# Interface mutations in an antibody Fv modelled against a KdsC family phosphatase

Target, a KdsC family phosphatase from Sulfuricurvum sp. (possibly a single domain): MIQLLILDVDGCMSEGQIIYTTEGVELKNFNVKDGFAIKEWIKLGHQAAIITGRDSSIVGHRARELDIPHLFQGVKDKQAIAMQLCAELNIAPDEVAAIGDDLNDYRLLKWVGKAYTPADGSDYVKSFAHVLKRRGGDACVREMIEEIIRENGEEELFLSRWI

Starting Fv: VH: EVQLVESGGGLVQPGGSLRLSCAASGYDFDYYAMNWVRQAPGKGLEWVGWINAYNDKITYAADFKRRFTFSLDTSKSTAYLQMNSLRAEDTAVYYCAKSFLVIPGDGNAMSVWGQGTLVTVSS VL: DIQLTQSPSSLSASVGDRVTITCSASQDDDGVFNWYQQKPGKAPKVLIYFNSHLASGVPSRFSGSGSGTDFTLTISSLQPEDFATYYCQQTNPYFSTFGQGTKVEIK

Modelled complex:
């Protein structure tokens, strides 16, 4: 049973574009469908984390508004951070699902129990990870979460809050 | 098992200095922030600041910026609190506390605490 | 410069009672709130982190909730081991602060 989601930001929660204003202010675009699914995952009593190589206050704000308590930015070795988090939470690797889109996610995705990548993820990651139908930034995170909720046998409980 | 052991407390006169140590074990020291929190006798908790071993960022509570200095010795998994120009109101039990793996300053909850070391500032 | 005010500052309760402690910030800063339990002569222990998340090993009778400037720790059915002082903490990237504490006594 999956208890922890590990989320990549650029190329998964976003389209992976680097966007600046002429004044150098960074922008990121997130998907509201992902936000809904992440919040529902947490309301089911499960854990969520963001592990990203970039350091951005925008990601900090997004994590807070989605009630994501585990945010790790500026990370060089994502698997090492995931191992530390799992030890702290007493969660085994086979209880972890992760989404990543590129080679910097490779070792983490190999280590977790269920690995996911967006439709536009790297071919190297697609060779072993579950390939989602949706692209990065286009609700692929929601697609992943709904599949996991169904596989956990929690779909009826999830839907009962809404229908 | 995660353990934090503070040491270096004691009696010091006003205007004096002390260095506290926080020896950490049972976890990978370089991935976490270390907080310092104090508690005057019969009083509540007061945050002093933190030092993040992962990115070397330091944040002090405003009242301590000029008199207190944090440092690390990662080879010994030890954090230090250097206290200068001590005053009677600095009399307190001083705790070190390991963070969760969380963003520094955003929900920096303290997952494991040491037992504390008493600092008494008195003539 | 944010002040946290806990209410009440002390309370007396019986085993089995529902206990509610509130923590109010002087300003809305998109706060992240944590809750700690401290027994006499001991270091604090984390109960709730990031507004509402239960720390590992903490009984499910403890819960945290709230939004904006007002956050609440609830003990659904007080047990003998829950008589202690409780502190809230608010934090952001530039500072952290504690409430003044709430002492929960047996009655």

The site spanned a target strand (H70 to Q73), its flanking loops, and helices carrying R64, A80, I81, Q84 and E88. Initially, heavy-chain Y31, Y32, F100 and L101 lay along the Q84–E88 helix, and heavy-chain K98 formed a salt bridge with E88. Light-chain Y49, F50 and H53 covered the target from D67 to H70, while light-chain D30 and heavy-chain D106 paired with target R64. Residues are numbered sequentially along each chain, not by an antibody scheme.

All structures and binding outcomes were predicted in silico, and none was measured. Each mutant was built on, and compared with, the best design so far.

## Heavy-chain F100Y/light-chain D30Y

Following F100Y/D30Y, the Fv was predicted to bind less tightly. Heavy-chain Y100 packed against target E88 as phenylalanine had, but light-chain Y30 only grazed R64. The lost salt bridge was the likelier cause, although the mutations were not separated.

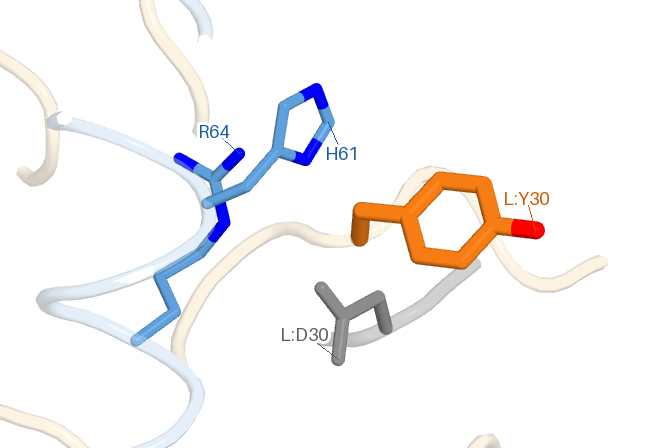
Light-chain D30Y beside target H61 and R64, with the old side chain gray, the new one orange and target residues blue. In every panel, a dashed line is a polar contact in that particular model; some don't hold up in repeat predictions, and the text doesn't count them.

## Heavy-chain Y31N/light-chain D30L

For Y31N/D30L, predicted binding moved sharply downward. The mutant could not be placed on the target with confidence. It lacked both the heavy-chain ring that had covered target A80, I81 and Q84 and the light-chain charge that had paired with R64; either loss could have mattered.

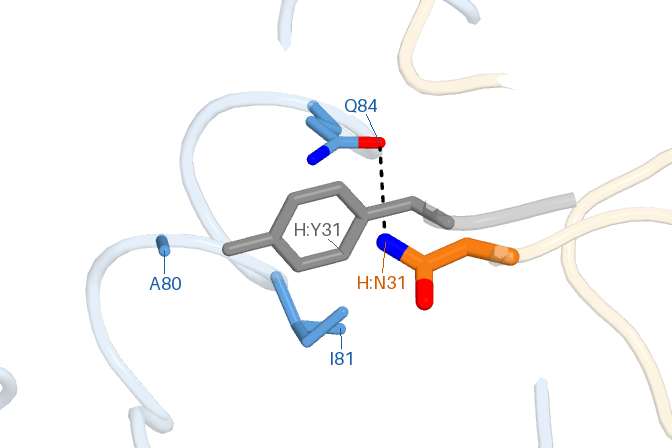
Heavy-chain Y31N with target A80, I81 and Q84.

## Heavy-chain Y32F/P104Y

With Y32F/P104Y, computed affinity stayed about the same. Without a hydroxyl, heavy-chain F32 lost the hydrogen bond to target Q84, while Y104 gained packing on D55 and Q73. These changes may have cancelled, or both may have been minor.

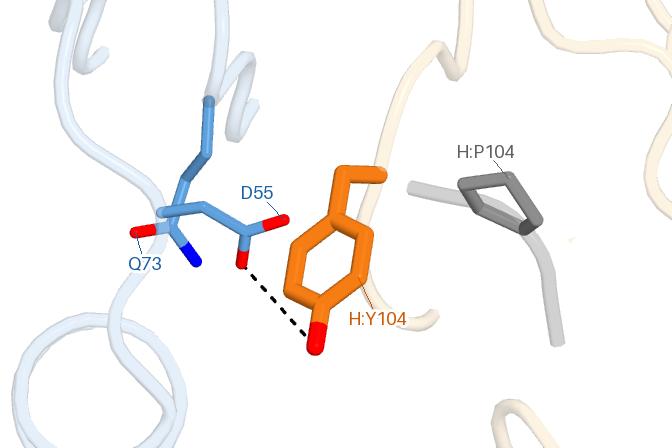
Heavy-chain P104Y with target D55 and Q73, the old binder superposed on the new pose.

## Heavy-chain Y54E

As for Y54E, modelled binding suffered. The tyrosine had only brushed target G74, V75, K76 and I81, and glutamate kept no stable contact. Even loose aromatic cover may have been useful, or a carboxylate may have been unwelcome near target D55.

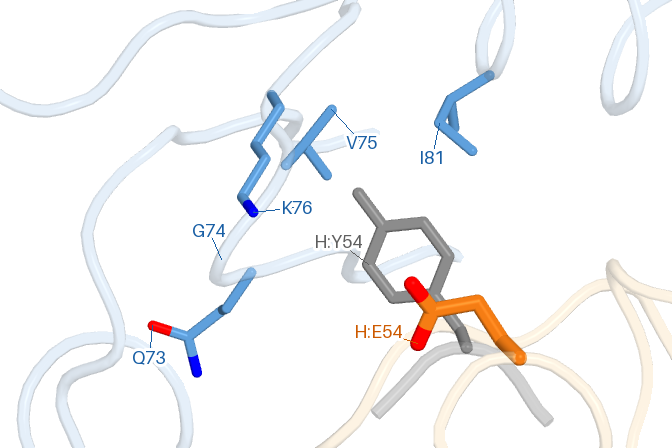
Heavy-chain Y54E with target Q73 to K76 and I81.

## Heavy-chain D28I/L101N

D28I/L101N was predicted to be a better binder. Heavy-chain D28 had scarcely reached target Q84, whereas I28 packed on A80 and formed a backbone hydrogen bond to Q84. N101 exchanged leucine's contacts with F72, Q84, L85 and E88 for a hydrogen bond to the L71 backbone.

The pose shifted: heavy-chain Y31 traded Q84 for V75, and Y32 packed on F72 and Q84. A hydrophobic residue against the helix and an amide against the strand both made chemical sense, but neither could be credited alone. Both were carried forward.

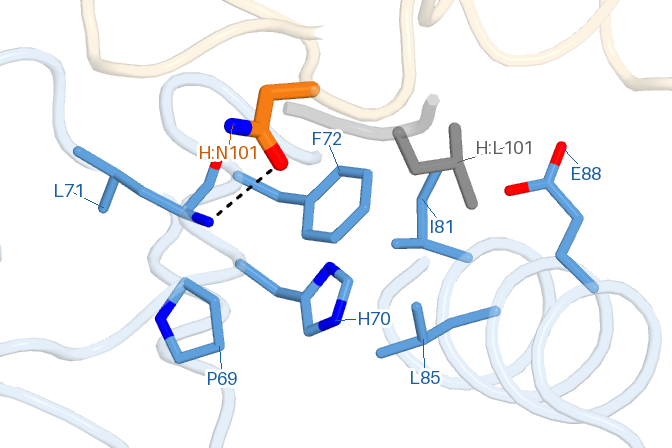
Heavy-chain L101N with target P69 to F72, I81, L85 and E88.

## Heavy-chain S111K/light-chain D30R

After S111K/D30R, the Fv was expected to bind less tightly. Heavy-chain K111, like serine, made only marginal contact with target E88. Light-chain R30 replaced the salt bridge to R64 with a like charge, which new hydrogen bonds to the G74 and P69 backbones apparently did not offset. Tyrosine, leucine and arginine at this position all accompanied poorer predictions, though always with a second mutation.

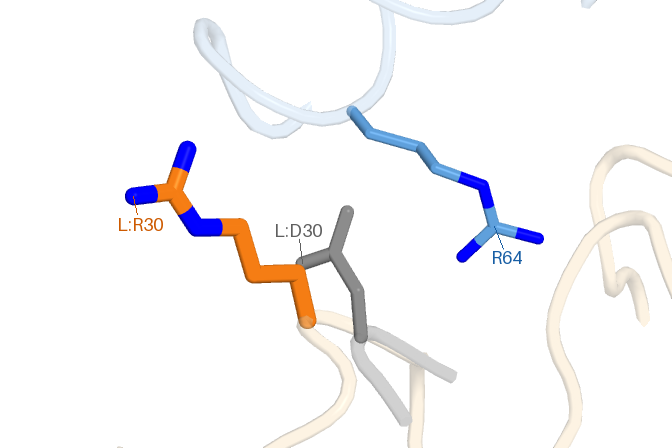
Light-chain D30R with target R64.

## Heavy-chain P104Y

For P104Y alone, predicted binding moved in neither direction. Proline had made no lasting contact, while tyrosine packed on target D55 and Q73 and hydrogen-bonded to D55. These added contacts did not explain the flat result.

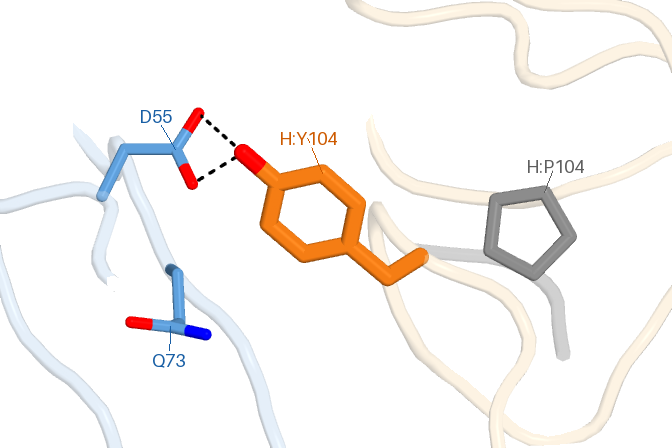
Heavy-chain P104Y with target D55 and Q73.

## Heavy-chain G26E/light-chain S56D

With G26E/S56D, computed affinity decreased. Heavy-chain residue 26 remained at the fringe of target Q84. Light-chain S56 had packed on L89, but aspartate only skimmed E88, L89 and N90. A negative charge probably suited neither the leucine nor the neighbouring glutamate, although G26E may have contributed.

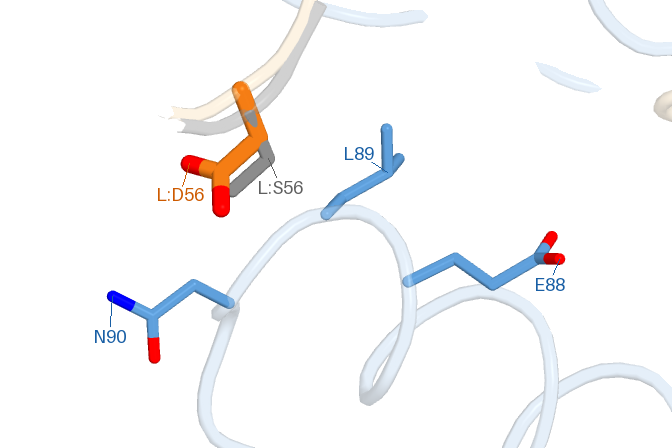
Light-chain S56D with target E88, L89 and N90.

## Heavy-chain A53T/N101P

In the case of A53T/N101P, modelled binding suffered badly. Heavy-chain residue 53 made no steady contact before or after. P101 packed on target F72 and retained a hydrogen bond to the L71 backbone through its own backbone, while V102 lost its hold on F72. The contacts hardly accounted for so large a drop; proline may have strained CDR-H3.

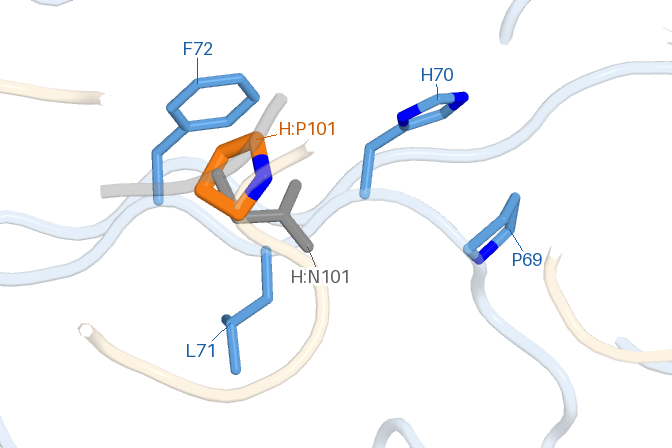
Heavy-chain N101P with target P69, H70, L71 and F72.

## Light-chain H53F

H53F was predicted to give a better binder. Histidine had packed only on target P69, whereas phenylalanine also reached I42 and Q47. Heavy-chain N101 gained a hydrogen bond to the P69 backbone as well. The larger, nonpolar ring presumably covered this partly hydrophobic patch more fully, and it was retained.

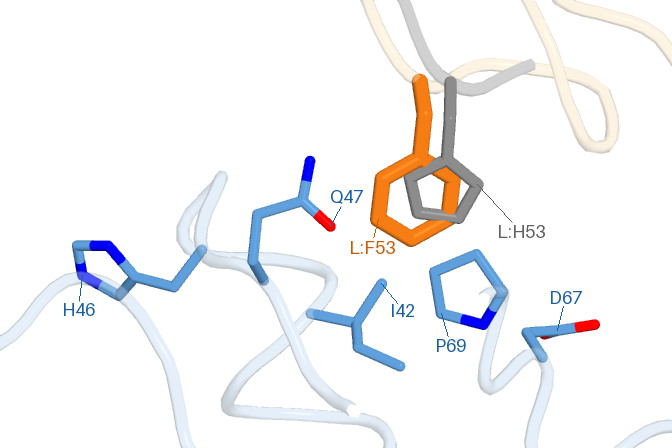
Light-chain H53F with target I42, H46, Q47, D67 and P69.

## Heavy-chain Y27F/F100Y

Following Y27F/F100Y, the Fv was predicted to bind more tightly. Heavy-chain residue 27 still only grazed target Q84, but Y100 added E88 to phenylalanine's packing on H70. I28 and Y32 gained hydrogen bonds to Q84, while contacts were lost at P69, F72 and R64.

F100Y had earlier accompanied a decline, but alongside light-chain D30Y and before the pose shifted. Its own contribution remained unresolved, and both mutations were kept.

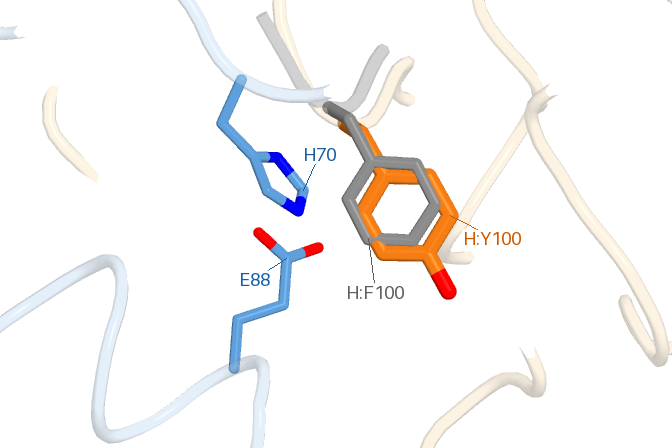
Heavy-chain F100Y with target H70 and E88.

## Heavy-chain I103L/P104Y

For I103L/P104Y, predicted binding showed no clear trend. Leucine packed on target L71 as isoleucine had. Y104 now lay on S57 and G60, rather than D55 and Q73 as in earlier mutants, suggesting that it had no strongly preferred site.

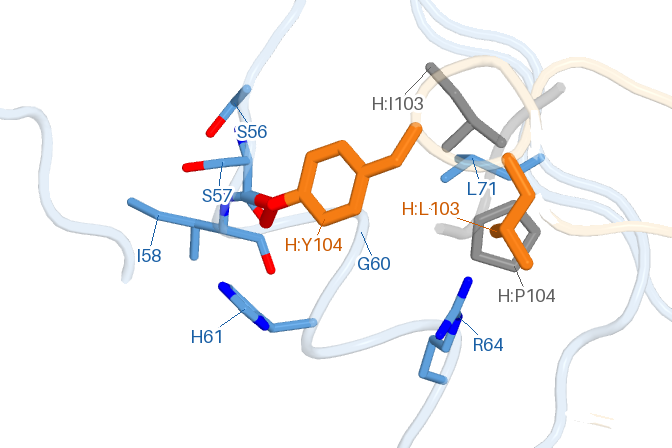
Heavy-chain I103L/P104Y with target S56 to I58, G60, H61, R64 and L71, the old binder superposed on the new pose.

## Heavy-chain K98R

With K98R, computed affinity fell. The salt bridge to target E88 survived and CDR-H3 gained packing along L71 to Q73. However, heavy-chain I28 lost its packing on Q84, and Y32 and Y54 lost hydrogen bonds to Q84 and D55, respectively. The bulkier guanidinium group may have displaced these neighbouring loops.

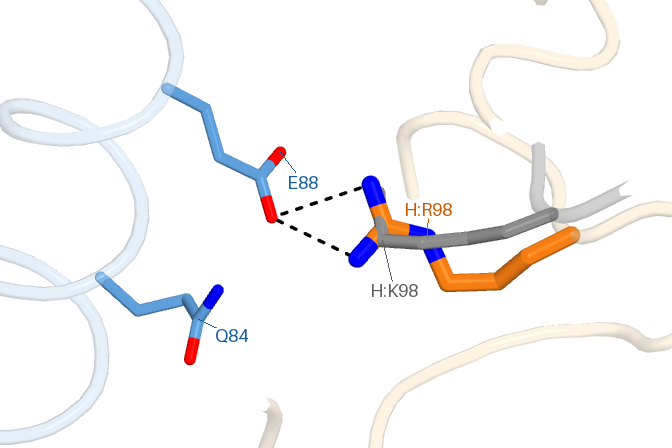
Heavy-chain K98R with target Q84 and E88.

## Heavy-chain Y32L

As for Y32L, modelled binding weakened. Tyrosine had packed on target F72 and Q84 and hydrogen-bonded to Q84, whereas leucine held no stable contact. Heavy-chain N101 also lost its hydrogen bond to H70. Since phenylalanine had been tolerated in an earlier double mutant, the ring may have mattered more than the hydroxyl.

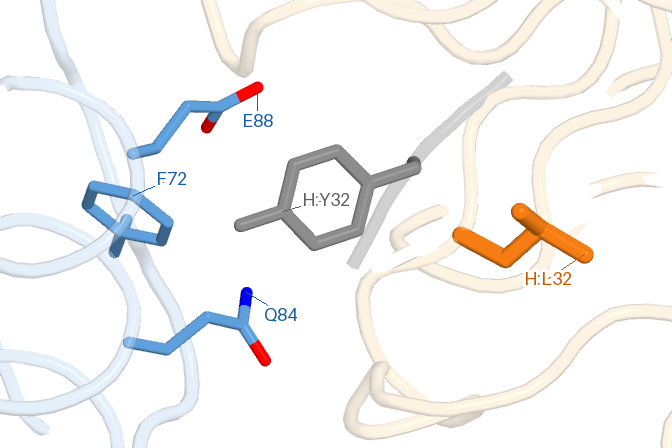
Heavy-chain Y32L with target F72, Q84 and E88.

## Heavy-chain I28P/Y54W

I28P/Y54W was predicted to be a worse binder. Proline, which lacks a backbone NH, kept the packing on target Q84 but lost the hydrogen bond and the A80 contact. Y54 had by then packed on and hydrogen-bonded to D55 and Q73, which tryptophan only brushed. Either mutation could have been responsible, though the earlier Y54E result also pointed to a preference for tyrosine.

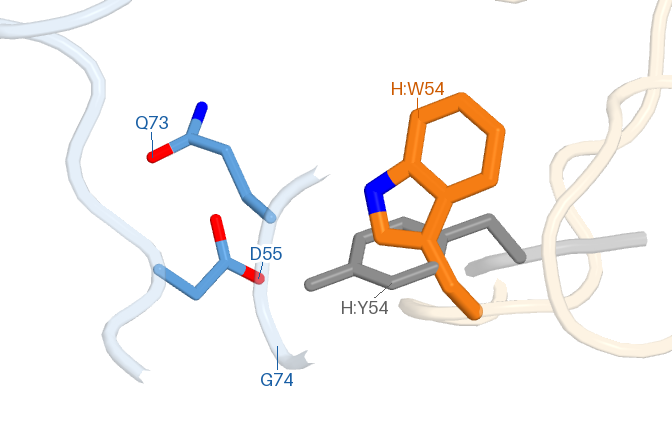
Heavy-chain Y54W with target D55, Q73 and G74.

## Light-chain V32I/F50H

After V32I/F50H, the Fv was expected to bind about as tightly as the best design so far. Light-chain I32 came just within reach of target R64, and H50 kept the packing on D67 and P69 but not I68. A smaller ring seemed adequate here, although the contacts left unclear why lost heavy-chain hydrogen bonds to H70, L71 and Q73 cost so little.

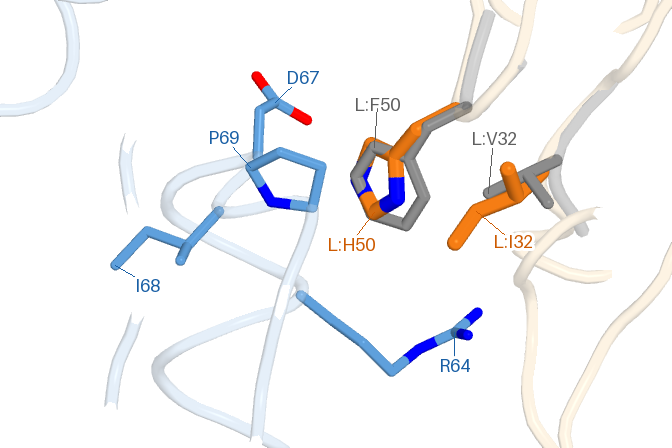
Light-chain V32I/F50H with target R64, D67, I68 and P69.

## Heavy-chain Y100L/light-chain F50T

For Y100L/F50T, predicted binding moved downward. Heavy-chain L100 kept target H70 but lost E88, and light-chain T50 kept only P69. The heavy-chain grip on Q84 also loosened, despite gains elsewhere at K76, F72 and H61. Removing both rings probably left too little surface covered, though their shares were not resolved.

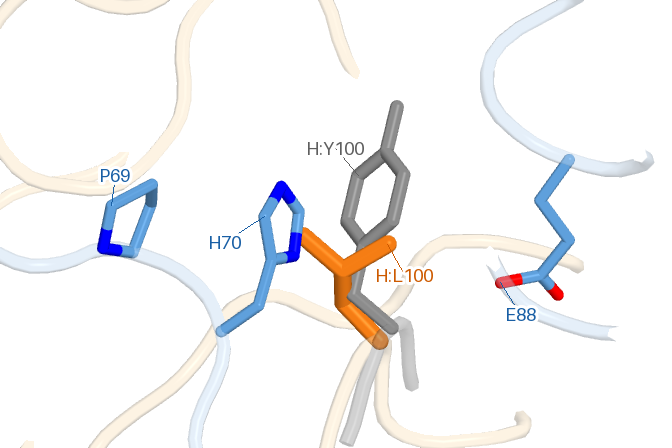
Heavy-chain Y100L with target P69, H70 and E88.

## Final design

The best design carried heavy-chain Y27F/D28I/F100Y/L101N and light-chain H53F. It was predicted to bind far better than the starting Fv, with a confidently modelled interface.

Final Fv: VH: EVQLVESGGGLVQPGGSLRLSCAASGFIFDYYAMNWVRQAPGKGLEWVGWINAYNDKITYAADFKRRFTFSLDTSKSTAYLQMNSLRAEDTAVYYCAKSYNVIPGDGNAMSVWGQGTLVTVSS VL: DIQLTQSPSSLSASVGDRVTITCSASQDDDGVFNWYQQKPGKAPKVLIYFNSFLASGVPSRFSGSGSGTDFTLTISSLQPEDFATYYCQQTNPYFSTFGQGTKVEIK

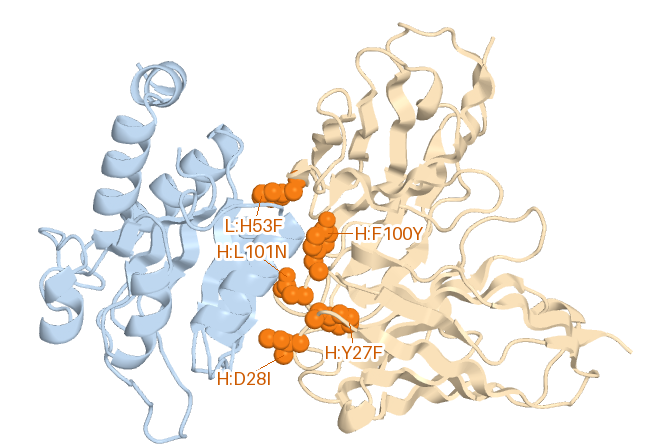
The final complex, with the target pale blue, the binder pale orange and side chains that differ from the start as orange spheres.

## What the predictions favored at this site

Along the target's A80–E88 helix, the predictions favored hydrophobic heavy-chain I28, with its backbone free to bond to Q84, aromatic residues at heavy-chain 31 and 32, and lysine at 98 opposite E88. Against the H70–Q73 strand and nearby D55, they favored side chains that both pack and hydrogen-bond: heavy-chain Y54, Y100 and N101, and light-chain Y49. Around P69 they favored rings, with phenylalanine at light-chain 53 and phenylalanine or histidine at 50. Light-chain 30 appeared best left acidic near R64, and light-chain 56 small and neutral beside L89.

The predictions argued against arginine at heavy-chain 98, leucine at 32 and glutamate at 54. Less certainly, because the mutations were paired, they disfavored proline at heavy-chain 28 or 101 and loss of the rings at heavy-chain 31 and 100 or light-chain 50. Extra contacts from tyrosine at heavy-chain 104 brought no predicted gain.